Substitutions in a minibinder designed against PhlD

The binder covered a surface of Streptomyces PhlD made of short helical stretches and loops, where tryptophans and prolines lay among charged side chains. All structures and outcomes described here were computed, not measured.

Target sequence: MAYAYVTRPSIVVPEHEIPTSDIVSDILRSLPPDPELPSPAAIKRWARNLKIDTRRFVTPLEFVAKTGTVTERNNYALPAMYHMATTAAHDALKAAGLDHTEVDCVITSHSTTPATPGLDVYLVNELELRPDVLRMPATQLGCVGGAHALAWAARLVDAMPGLRVLVVIGEALSTVYRREKNTSDGIIYRMLFGDGAGACIVSSDALGNTCLGIRGSWQQVVPNTMDSYKLDVEPTGLHFTSKKWAPNGINHLMGPLWEWLREADPAWTPEVVVAHPGGPPILEDAAKGLGCSPELLKHSWESLRTRGNMGGVAVLDILARTAAAAPRHGSRTLLLGVGPGLTGAAVEGLWHSPAADEAAPGPLS

Starting binder: MDIKEAFSDDLDDIMKRLLTLSPKEDEEAVVKALREIERKFGEEATDQAIRYLLIMDKDDDDDMDEFFERFKRLLR

Each mutant was compared with the template, the best design up to that point. Substituted residues belong to the binder, and their contact partners to the target.

In F7V/L19D/M56L, the replaced F7 had packed on target T225, S228, K243 and A246, L19 on W46 and K244, and M56 on L50 and P281. The mutant ranked far lower and had no reliable docked pose. Shrinking the phenylalanine and putting charge on a packed site may have undermined separate parts of the interface.

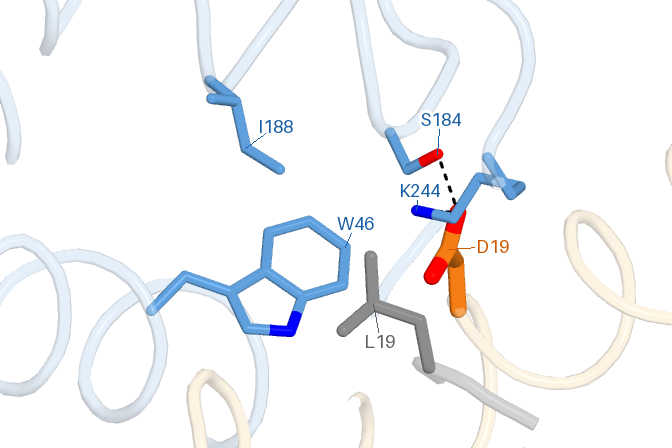
L19D with target W46, S184, I188 and K244, showing the old side chain in gray, the new one in orange and target residues in blue. Only one of the repeated predictions is pictured each time, with dashes for its possible hydrogen bonds; the description keeps to bonds found in a majority of the models.

D9T/L11N/M56E altered D9, which formed a salt bridge with target K243, L11, which packed on W245, and again M56. It was predicted to weaken binding greatly, and its placement was uncertain. Polar side chains at 11 and 56 probably suited their nonpolar partners poorly.

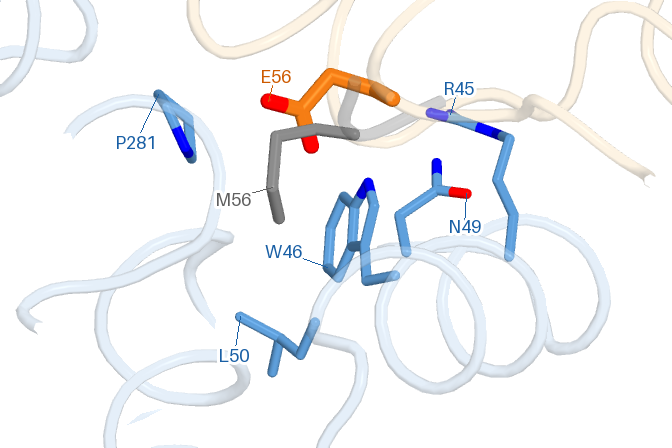
M56E with target R45, W46, N49, L50 and P281.

Q48A/A49E/K58M changed two residues resting on target W245, of which Q48 also hydrogen-bonded to D285, along with K58, whose backbone bonded to R48 and N49. The predicted effect was strongly deleterious. E49 paired with target K244 but left W245, and the bonds to D285 and R48 disappeared. The new salt bridge apparently could not offset these losses.

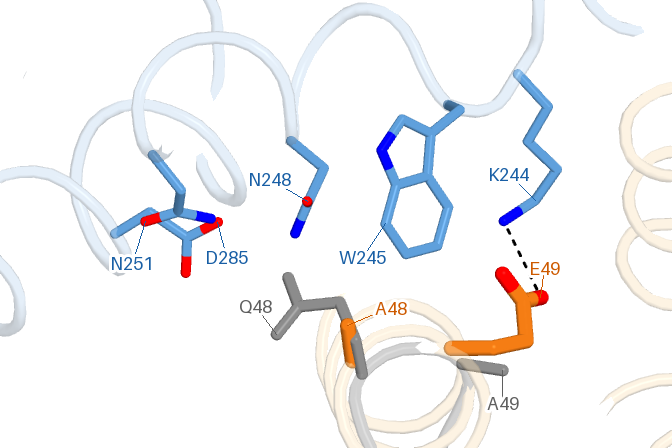
Q48A/A49E with target K244, W245, N248, N251 and D285.

D9Y/D57Q/D59W replaced the D9 that paired with target K243, the D57 that paired with R45 and hydrogen-bonded to W46, and D59, which only grazed R45 and R48. This mutant ranked lower. Y9 packed on K243, and Q57 and W59 on R45. Q57 also hydrogen-bonded to R45, but both salt bridges and the W46 bond were gone, suggesting that added bulk was a poor exchange for polar pairing.

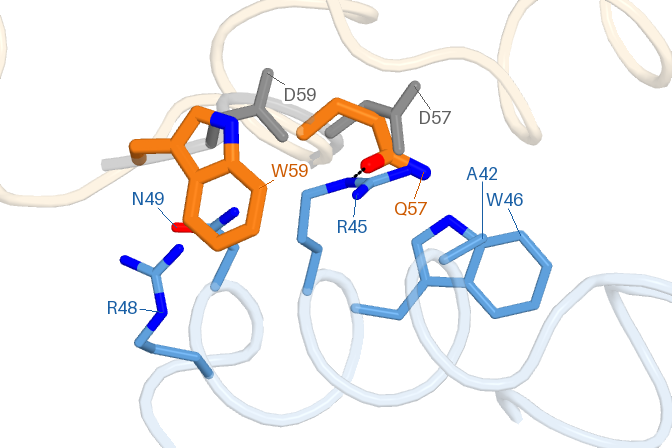
D57Q/D59W with target A42, R45, W46, R48 and N49.

D9T/K58E removed the acid paired with target K243 and reversed the charge at 58, where the backbone bonded to R48 and N49. Predicted binding weakened sharply, and no dependable pose emerged. Losing the salt bridge was a plausible cause, though D9 was never changed alone.

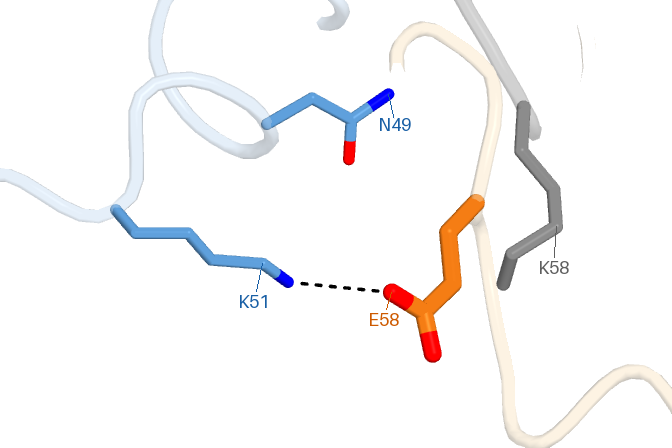
K58E with target N49 and K51.

Y52K/D61N changed Y52, which packed on target P281, and D61, which had no stable contact. It ranked far lower, without a trustworthy pose. A positive charge may have been unfavorable against the proline.

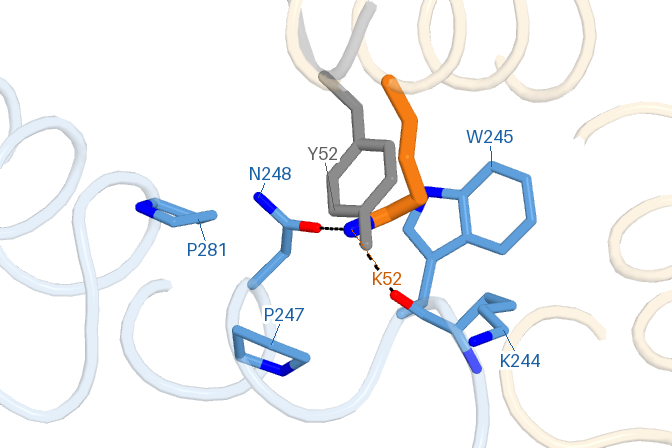
Y52K with target K244, W245, P247, N248 and P281.

In K4E/D60E, the original K4 had no persistent partner and D60 just brushed target R48. The pair was predicted to be beneficial and became the template. E4 remained off the interface, while E60 packed on R48, perhaps through its longer reach. Binder T20 gained contacts with R45 and W46, and Q48 bonded to N248, although L19 lost its packing on W46 and R51 its salt bridge with D285.

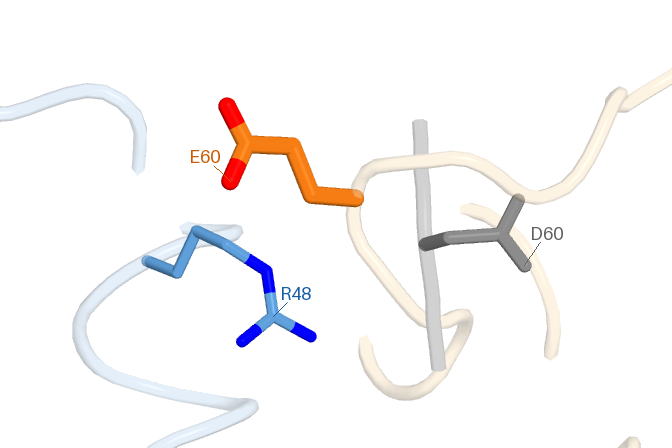
D60E with target R48.

M15H/I55Q replaced M15, which packed on target K244 and W245, and I55, which lay against P280, P281 and E284. A large loss of binding was predicted, and the binder could not be placed with confidence. The tryptophan and prolines likely favored nonpolar neighbors.

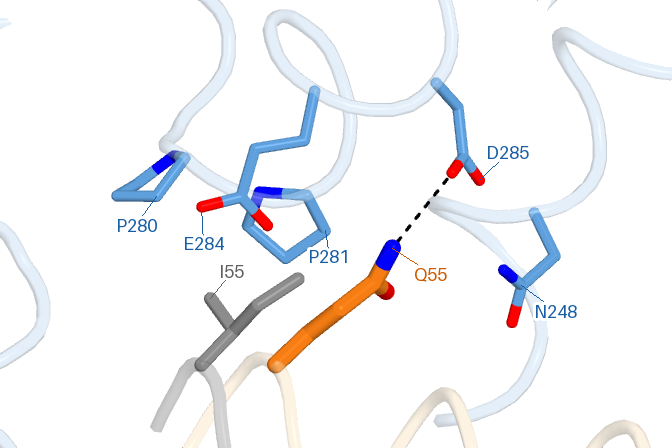
I55Q with target N248, P280, P281, E284 and D285.

L11M/K16E/D57N changed L11 on target W245, K16 against K244, and D57, the partner of R45 and W46. It ranked higher, and all three substitutions passed into the template. M11 still packed on W245, E16 formed a salt bridge with K244 and a hydrogen bond with S184, and N57 bonded to R45 and W46 without the salt bridge. Binder F7 also reached W245, Y52 reached P247, and R51 regained D285. Turning like charges into an opposite pair at 16 was an attractive explanation, but that change was not isolated.

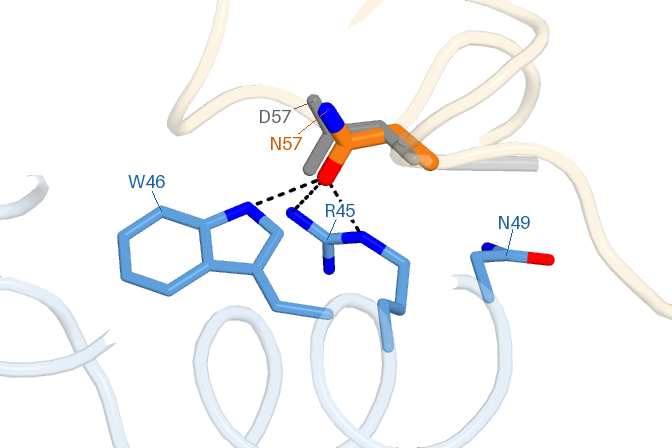
D57N with target R45, W46 and N49.

A49S/D59G/E60L altered A49, packed on target W245, D59, by then salt-bridged to R48, and E60, now only lightly touching R48. It was predicted to weaken binding. L60 packed on R48, but G59 lost the salt bridge and S49 scarcely met W245. Binder Q48 and Y52 also lost hydrogen bonds to D285 and N248, respectively. These losses seemingly outweighed new contacts with K244 and W46.

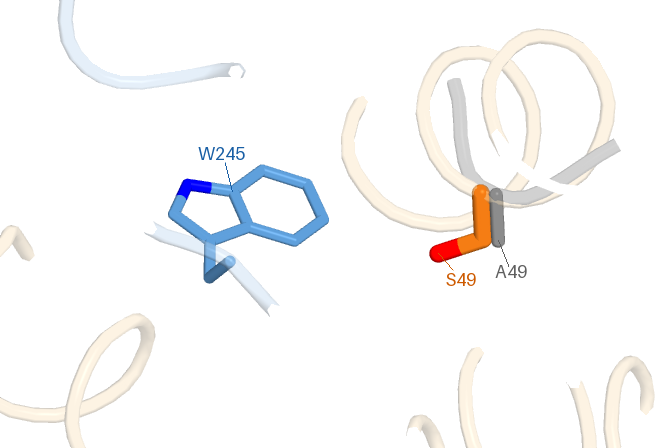
A49S with target W245.

D10E/K58A changed D10, which had no steady partner, and K58, with its backbone bonds to target R48 and N49. The prediction was neutral, so the template was kept. E10 stayed off the target, and A58 retained the N49 bond but not the one to R48. The lysine side chain thus appeared dispensable.

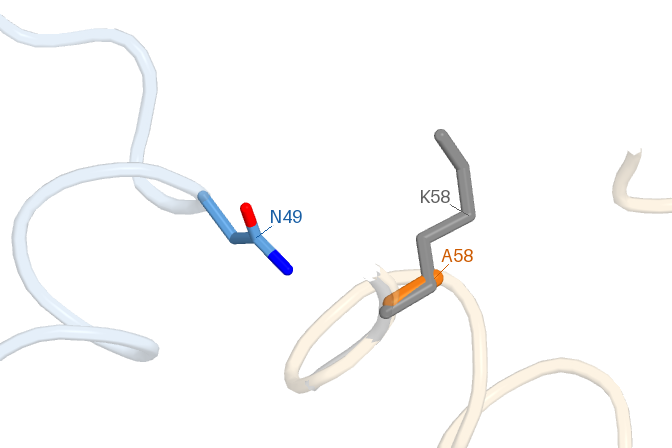
K58A with target N49.

E5K/A33L involved two residues without lasting target contacts. The ranking was essentially unchanged, and neither was adopted. The new side chains also stayed clear of the target, which probably explained the tolerance, although binder F7 lost its packing on K243 and R51 its pairing with D285.

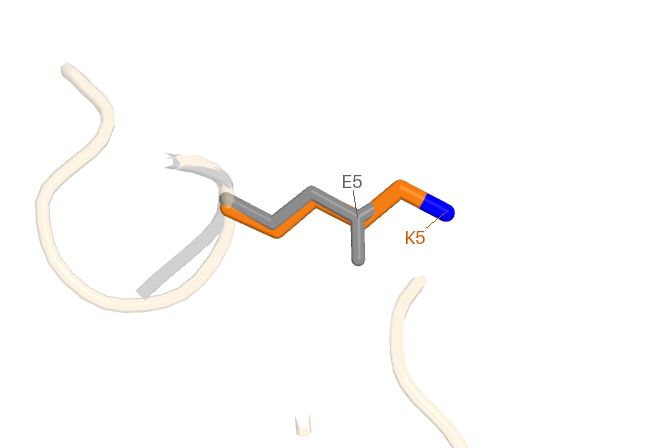
E5K, with no target residue near enough to be drawn.

T20V/Y52N/K58A replaced T20, in contact with target R45 and W46, K58 again, and Y52, which now packed on W245, P247, N248 and P281 and hydrogen-bonded to N248 and D285. The mutant was predicted to be neutral and was not carried forward. V20 and A58 preserved their predecessors' contacts, whereas N52 only bonded to N248. Modest packing gains elsewhere did not readily explain why so much loss was tolerated. The result did suggest that losing the ring alone had not accounted for the low rank of Y52K/D61N.

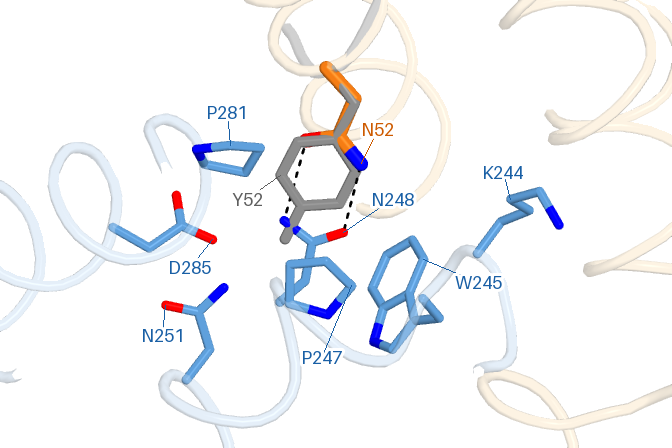
Y52N with target K244, W245, P247, N248, N251, P281 and D285.

The best design carried K4E/L11M/K16E/D57N/D60E and ranked far higher than the start, with a confidently predicted interface.

Final binder: MDIEEAFSDDMDDIMERLLTLSPKEDEEAVVKALREIERKFGEEATDQAIRYLLIMNKDEDDDMDEFFERFKRLLR

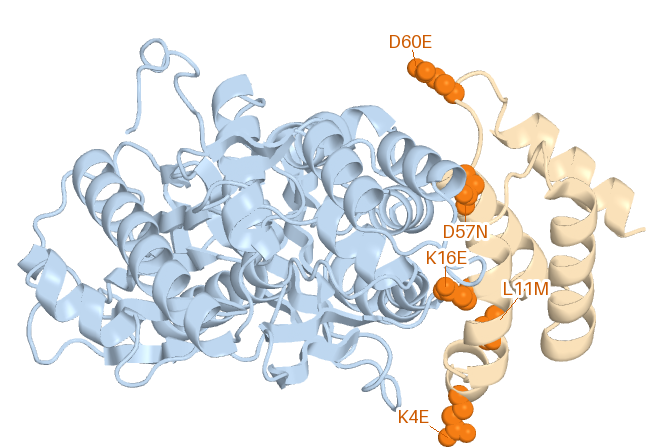
The final complex, with the target in pale blue, the binder in pale orange and side chains that differ from the start as orange spheres.

Although substitutions were only tested in groups, the predictions favored nonpolar packing around target W245, from binder F7, M11, M15 and a small A49, and on the target's P281 region, from I55 and M56. They also favored acids at binder 9, 16 and 59, facing target K243, K244 and R48, and hydrogen bonds from Q48 to target N248 and D285 and from N57 to R45 and W46. Position 58 worked through its backbone and accepted alanine, while 52 accepted asparagine. The predictions argued against polar or charged replacements at 11, 15, 19, 49, 55 and 56, a smaller residue at 7, lysine at 52, and trading the acids at 9 and 59 for uncharged residues.